Editing a nanobody against a Pandoraea DUF1653 protein

The starting design is a 115-residue nanobody (VHH) that sits along a loop of its target, a DUF1653 domain-containing protein from Pandoraea. All structures and outcomes here come from structure prediction, with no binding measured.

Target sequence: MLSNVPVSSAESTPEIEAFRPGVYRHYKGNCYLALGIARADETDEPVVVYTRLYPREGLPMSTRLLRIWNEPVMTDDGPVARFTYIGHTTPAA

Starting nanobody: QLQLVESGGGLVQAGGSMRLSCAASRNIINFIVGWHRQAPGKQRELVAKIFGGSTDDADSVKGRFTISRDNTKNTVYLQMNSLKVEDTAVYYCAALETGSPKAYWGQGTQVTVSS

Modelled complex:
């Protein structure tokens, strides 16, 4: 049971509660499936666990701090989200 | 939701200084904010950005322009020193809140550097 029992105060932050698993587009164009939030054992920081949805050699799964996942990026064309939630399917959905 | 108003532009002689202000309609603590510029016939380019305590500026203005923020006034500044004629452009303020896809833009302020 993924219960409502608090694991720690860090795991009940608004950012963790707002996170949605599913397909995201990175601002450079590639899509990723975000599986969920894990706790980095060494730091107690929340990380997004995700996998690429495009072919590339090497390990397909990665982690990134939730803070960085949500971070905006400034480009020549203006500010954009680093990852934009698309849903549970790729863009044609 | 968020309004951005630039001010402080105008005419300045080459070698001079000018400070631009970008006043926001509410606090911008969790926003990335940047100054962009567009010269006649050129594509818009990022000049400087600030997010949290971190700043960065374009190579073309490195060492001459400084971005800063005063969160108590909901205002971001661009201090421009050692101005050159090629800095002539309309300067725009842009912002996006952490976790949001919505970018906000000001209407721009003209900076004209005369030789």

Numbering is sequential along each chain, with no antibody scheme applied. Target residues are marked as such, and all others are the nanobody's.

I32 of CDR1, K49 of CDR2 and the framework residues H36 and L46 gather around target M74. H36 hydrogen-bonds to the backbone of target T75, the L46 backbone bonds to target D76, and framework W105 lies against target D77 and G78. Target P72 meets I32, F51 and L96, while target P79 meets A94, L96 and A103 of CDR3. T98 and G99 reach target N70 in the adjoining helix. Each variant is compared with the parent sequence, meaning the best design so far.

What does T98V do in CDR3? It is predicted to destabilize the complex greatly. T98 rests against target N70, and with valine there the nanobody cannot be placed reliably. Valine has a methyl where threonine has a hydroxyl, so polarity may matter in this sequence, though the contacts show no hydrogen bond to account for it.

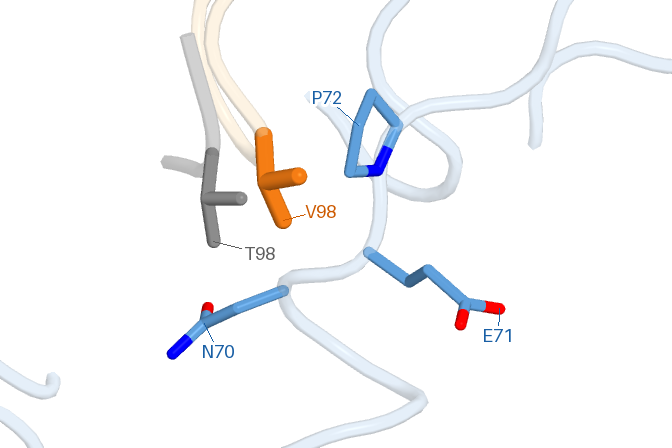
T98V is overlaid on the parent's pose, with the old side chain gray, the new one orange, and target N70, E71 and P72 blue. Throughout, dashed lines are the polar contacts of just the one model drawn; some don't hold up in repeat predictions, and the text doesn't count them.

How does I32V/L96I fare? It is expected to reduce affinity. I32 touches target P72 and M74, and L96 touches target P72, P79 and V80, but the variant has no dependable binding mode. Shortening one side chain and moving the other's branch point may loosen this nonpolar patch.

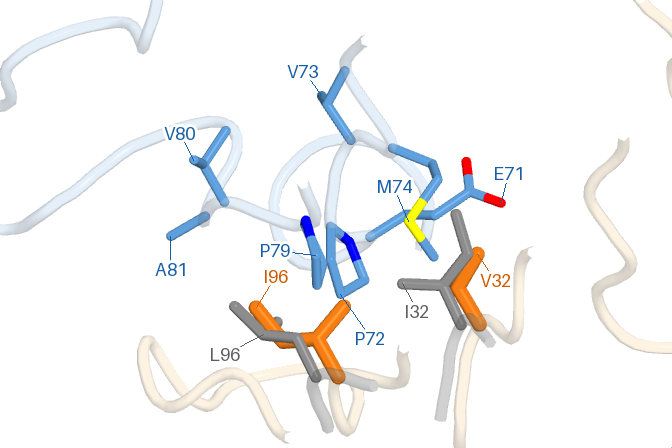
I32V/L96I is shown with target residues including P72, M74, P79 and V80.

What follows from V33L/F51Y? A large drop in affinity is expected. V33 only grazes target M74, while F51 lies against target E71 and P72. Both edits add bulk, but the variant's placement is too uncertain to show whether either causes crowding.

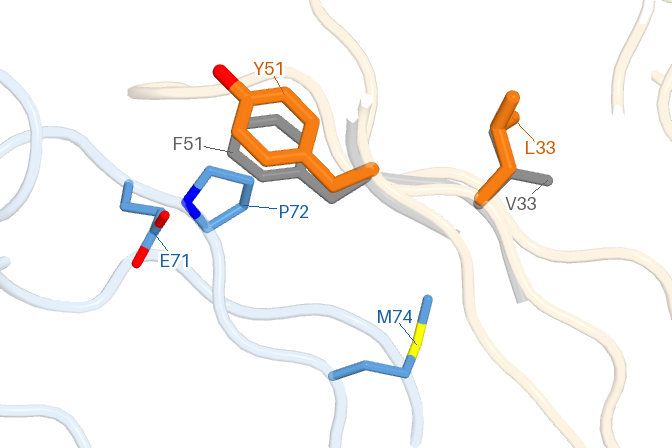
V33L/F51Y is overlaid on the parent's pose near target E71, P72 and M74.

What about V33N/A94L? This pair is predicted to be strongly destabilizing, and no trustworthy pose emerges. The small A94 already meets target P79, so leucine may not fit. Alternatively, a polar asparagine may be poorly suited to position 33, near target M74.

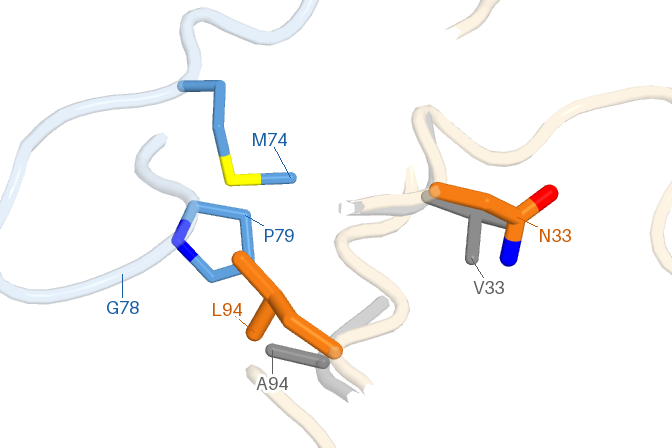
V33N/A94L is superimposed on the parent's pose beside target M74, G78 and P79.

How does the complex respond to A94T/G99S? It is predicted to be much less stable, with the nanobody's position unresolved. In the parent sequence, A94 touches target P79 and G99 makes a backbone-to-backbone hydrogen bond with target N70. That bond may need a backbone shape that glycine adopts most easily, although the branched threonine could also be responsible.

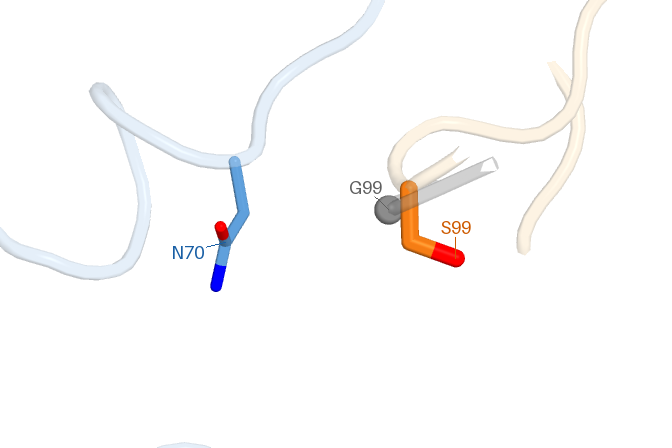
G99S is overlaid on the parent's pose next to target N70.

What happens with I32F/F51M? The variant is expected to reduce affinity. F32 keeps the contacts with target P72 and M74 and adds target V73, while M51 meets target E71 and P72 as phenylalanine did. The contacts do not explain the loss, but they show that touching more of the target need not improve a prediction.

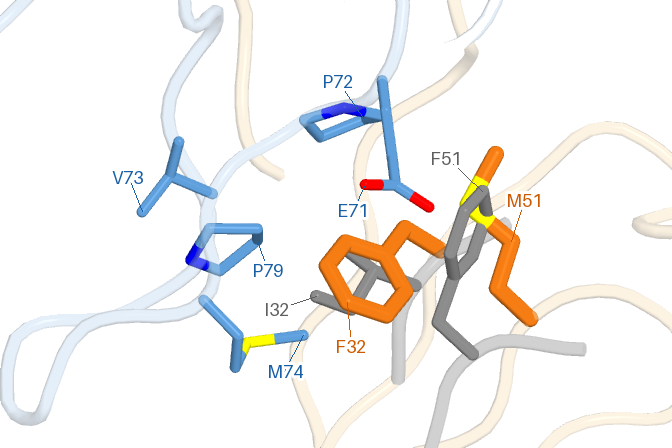
I32F/F51M is shown with target E71, P72, V73, M74 and P79.

Where does I32W/L96A lead? It is expected to reduce affinity sharply, and it yields no credible pose. Tryptophan may be too large for the site at target P72 and M74. Alanine also removes most of the side chain that spans target P72, P79 and V80.

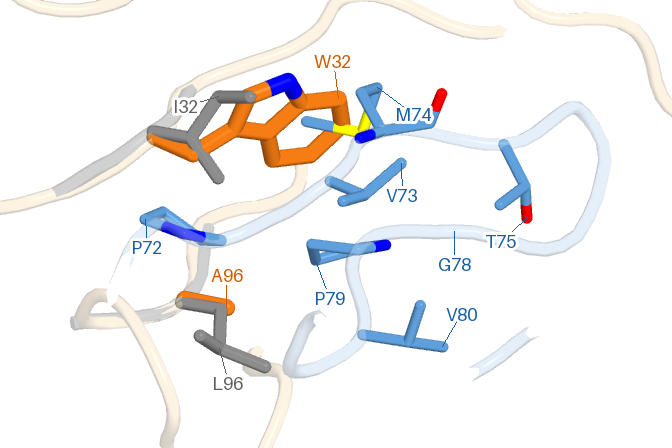
I32W/L96A is overlaid on the parent's pose among target residues including P72, M74, P79 and V80.

And I32W/A95Y? It is predicted to destabilize the complex, again without a reliable placement. Large rings replace both I32, which lies on target P72 and M74, and A95, which only brushes target P79. Crowding is plausible, but neither edit is tested alone.

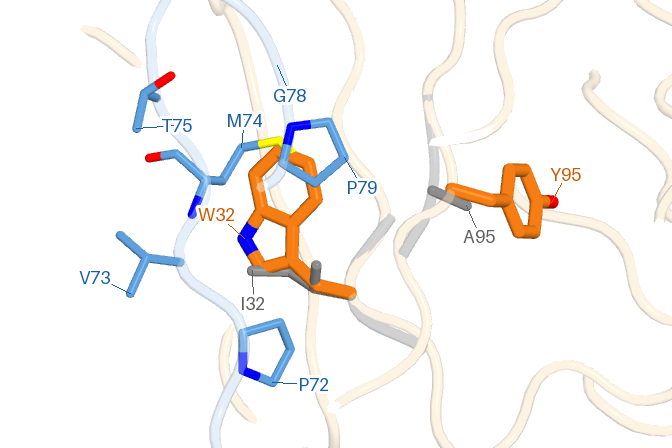
I32W/A95Y is superimposed on the parent's pose near target residues including P72, M74 and P79.

What is the effect of I32L? It is expected to enhance affinity, and the variant becomes the parent sequence. Leucine keeps isoleucine's contacts with target P72 and M74 and also reaches target V73 and P79. The two side chains are equal in size, so the gain probably comes from shape, with leucine's more distant branch point suiting this nonpolar stretch.

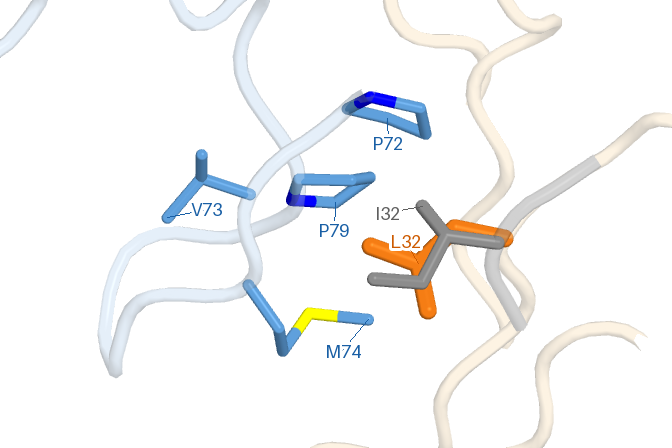
I32L is shown with target P72, V73, M74 and P79.

How does G99N/A103F compare? It is predicted to destabilize the complex severely, leaving the binding mode undefined. In the parent sequence, G99 bonds to the backbone of target N70 and A103 lightly touches target P79. A second large loss involving G99 suggests that glycine matters there, though the bulky ring at 103 could be the cause.

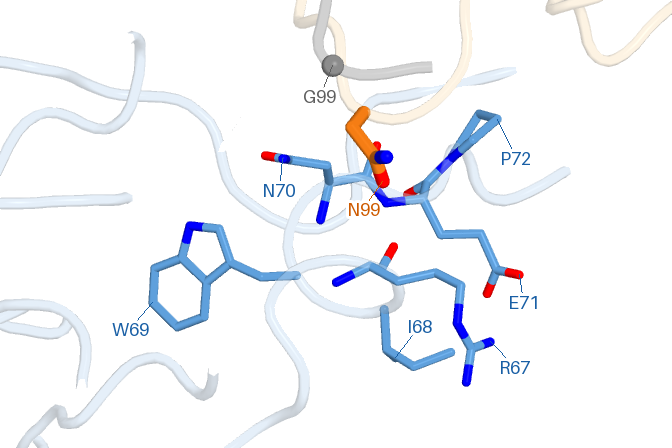
G99N is overlaid on the parent's pose beside target residues R67 through P72.

What comes of L96M/T98V? The pair is predicted to stabilize the complex, and both edits join the parent sequence. M96 meets target P72, P79 and V80, as leucine did. V98 stays on target N70 but gives up the contact that T98 makes with target P72 in the I32L design. Elsewhere, L32 loses target P79 and F51 loses target P72.

These contacts do not explain the gain, though flexible methionine may settle more comfortably against the prolines. T98V alone is strongly unfavorable in the starting design, so its effect seems to depend on its company, here L32 and M96.

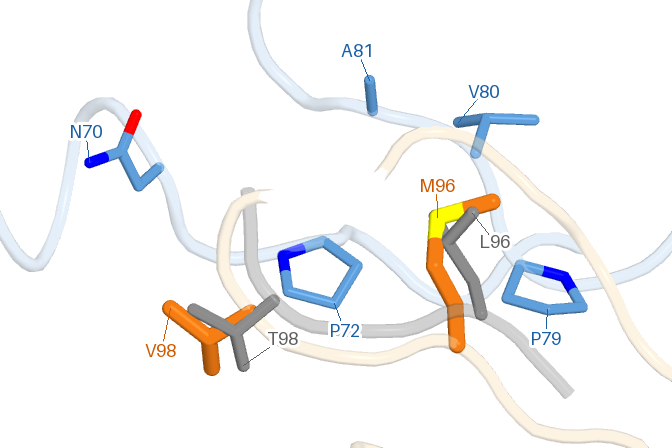
L96M/T98V is shown with target N70, P72, P79, V80 and A81.

What does F51Y/P101W bring? Lower affinity is expected. Y51 keeps the contact with target E71, and W101 spreads over target N70, E71, P72 and A81, where proline only skimmed A81. Meanwhile, H36 loses a contact it has with target G78 in the parent sequence. The large ring may shift how the nanobody sits, but the tyrosine could contribute too.

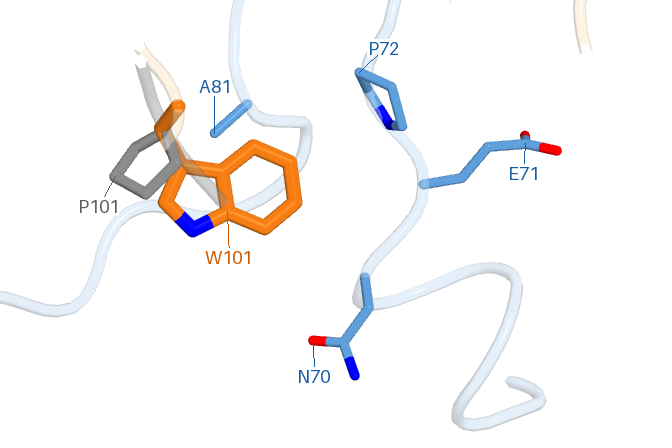
P101W is shown with target N70, E71, P72 and A81.

How does F31Y/P101T turn out? It is expected to enhance affinity, and both edits are carried forward. Position 31 makes no consistent target contact before or after. T101 lightly touches target A81, as proline did, and also grazes target T84. Such faint contacts explain little. Freeing the CDR3 backbone from proline's ring might help, but neither edit can be credited separately.

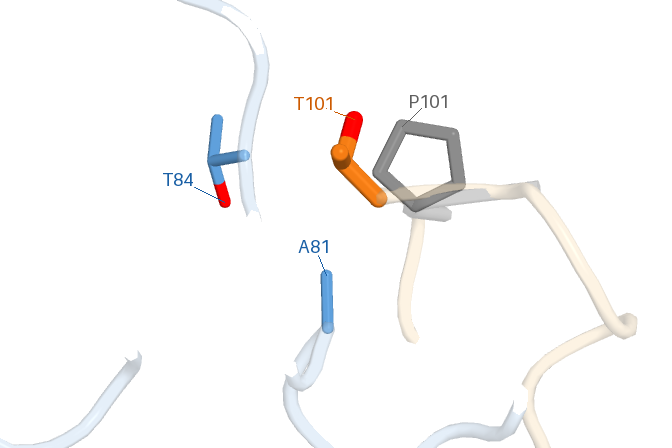
P101T is shown with target A81 and T84.

What does V98L change? It is predicted to destabilize the complex, so valine stays. Leucine retains the contact with target N70 and extends to target E71. A longer hydrocarbon may be a poor match for this polar, charged edge of the site.

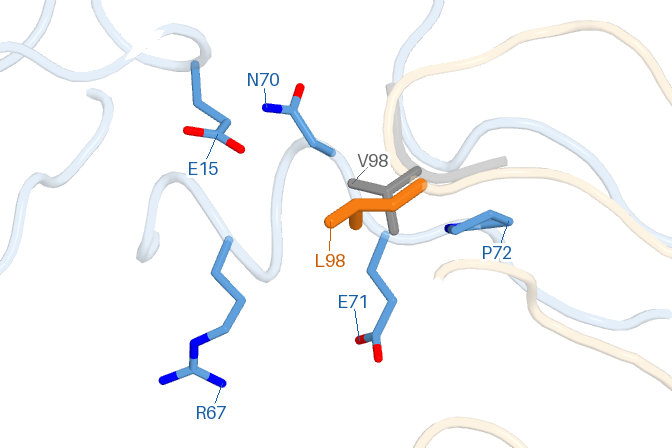
V98L is shown with target E15, R67, N70, E71 and P72.

What is the result of S100G/K102Q? Predicted affinity is essentially unchanged, and the parent sequence is kept. Serine and glycine at 100 both just skim target A81, and neither lysine nor glutamine at 102 engages the target consistently. Both positions appear peripheral.

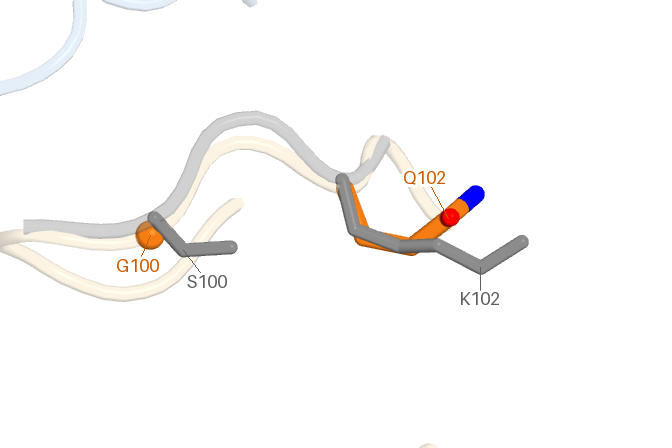
S100G/K102Q is shown with no target residue near enough to draw.

What happens with G53D/M96L? It is expected to reduce affinity. Position 53 has no lasting target contact in either form, and L96 meets the same target P72, P79 and V80 as methionine. The result fits a preference for methionine at 96, but the contacts do not settle it, and aspartate could act through its charge or the shape of CDR2.

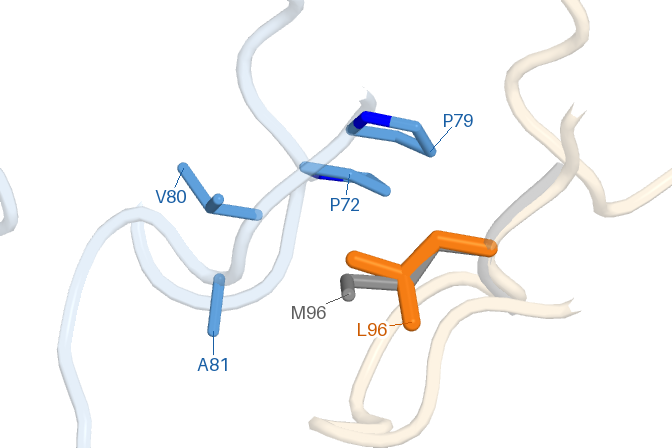
M96L is shown with target P72, P79, V80 and A81.

How does S100G behave alone? The complex is predicted to be about as stable as before, and the edit is not adopted. The faint contact with target A81 persists, suggesting that the serine side chain contributes little.

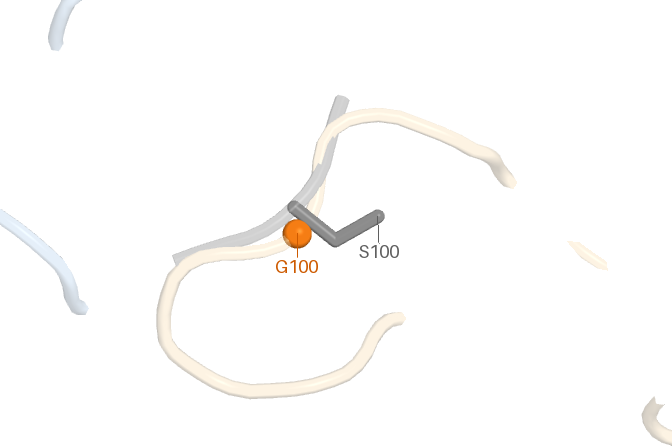
S100G is shown with no target residue within drawing range.

What does K49I do in CDR2? It is predicted to destabilize the complex. Isoleucine touches target M74 as lysine did, but H36 loses its contact with target G78. Lysine's long, flexible hydrocarbon stem can pack against methionine, and a shorter, branched replacement may disturb how the neighboring framework meets the loop.

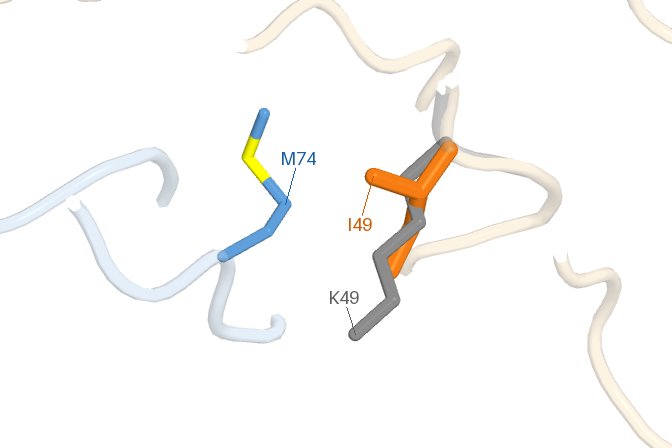
K49I is shown with target M74.

The best design overall is F31Y/I32L/L96M/T98V/P101T. Its interface is confidently modelled, and its affinity is expected to be much higher than that of the starting design.

Final nanobody: QLQLVESGGGLVQAGGSMRLSCAASRNIINYLVGWHRQAPGKQRELVAKIFGGSTDDADSVKGRFTISRDNTKNTVYLQMNSLKVEDTAVYYCAAMEVGSTKAYWGQGTQVTVSS

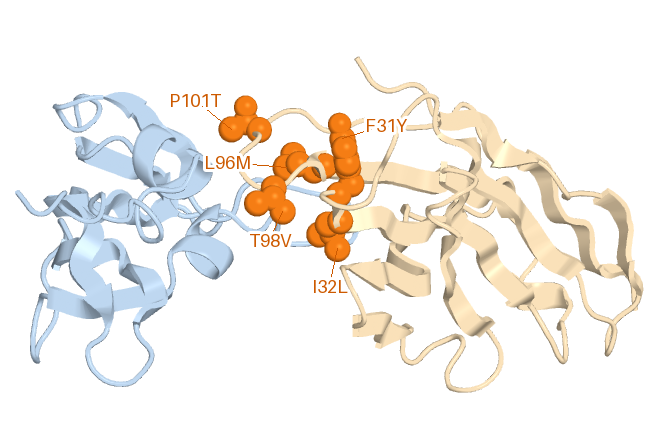
The whole final complex shows the target in pale blue, the nanobody in pale orange, and the side chains that differ from the start as orange spheres.

For this target, the predictions favor medium-sized nonpolar side chains along the loop: leucine at 32 against target P72, V73 and M74, and probably methionine at 96 against target P72, P79 and V80. Alongside those two, they favor valine over leucine at 98, next to target N70, and lysine over isoleucine at 49, on target M74. The best model also keeps F51 on target E71, the small A94 and A103 on target P79, and G99 bonded to the backbone of target N70, although these positions are edited only in pairs. H36, L46 and W105 hold target M74 through G78 and are never varied.

Positions 100 and 102 tolerate the edits tried. The predictions generally disfavor variants that put aromatic rings at 32, add bulk at 94, 95, 101 or 103, shorten the side chain at 96, or replace G99, and extra contacts alone do not make a design more favorable.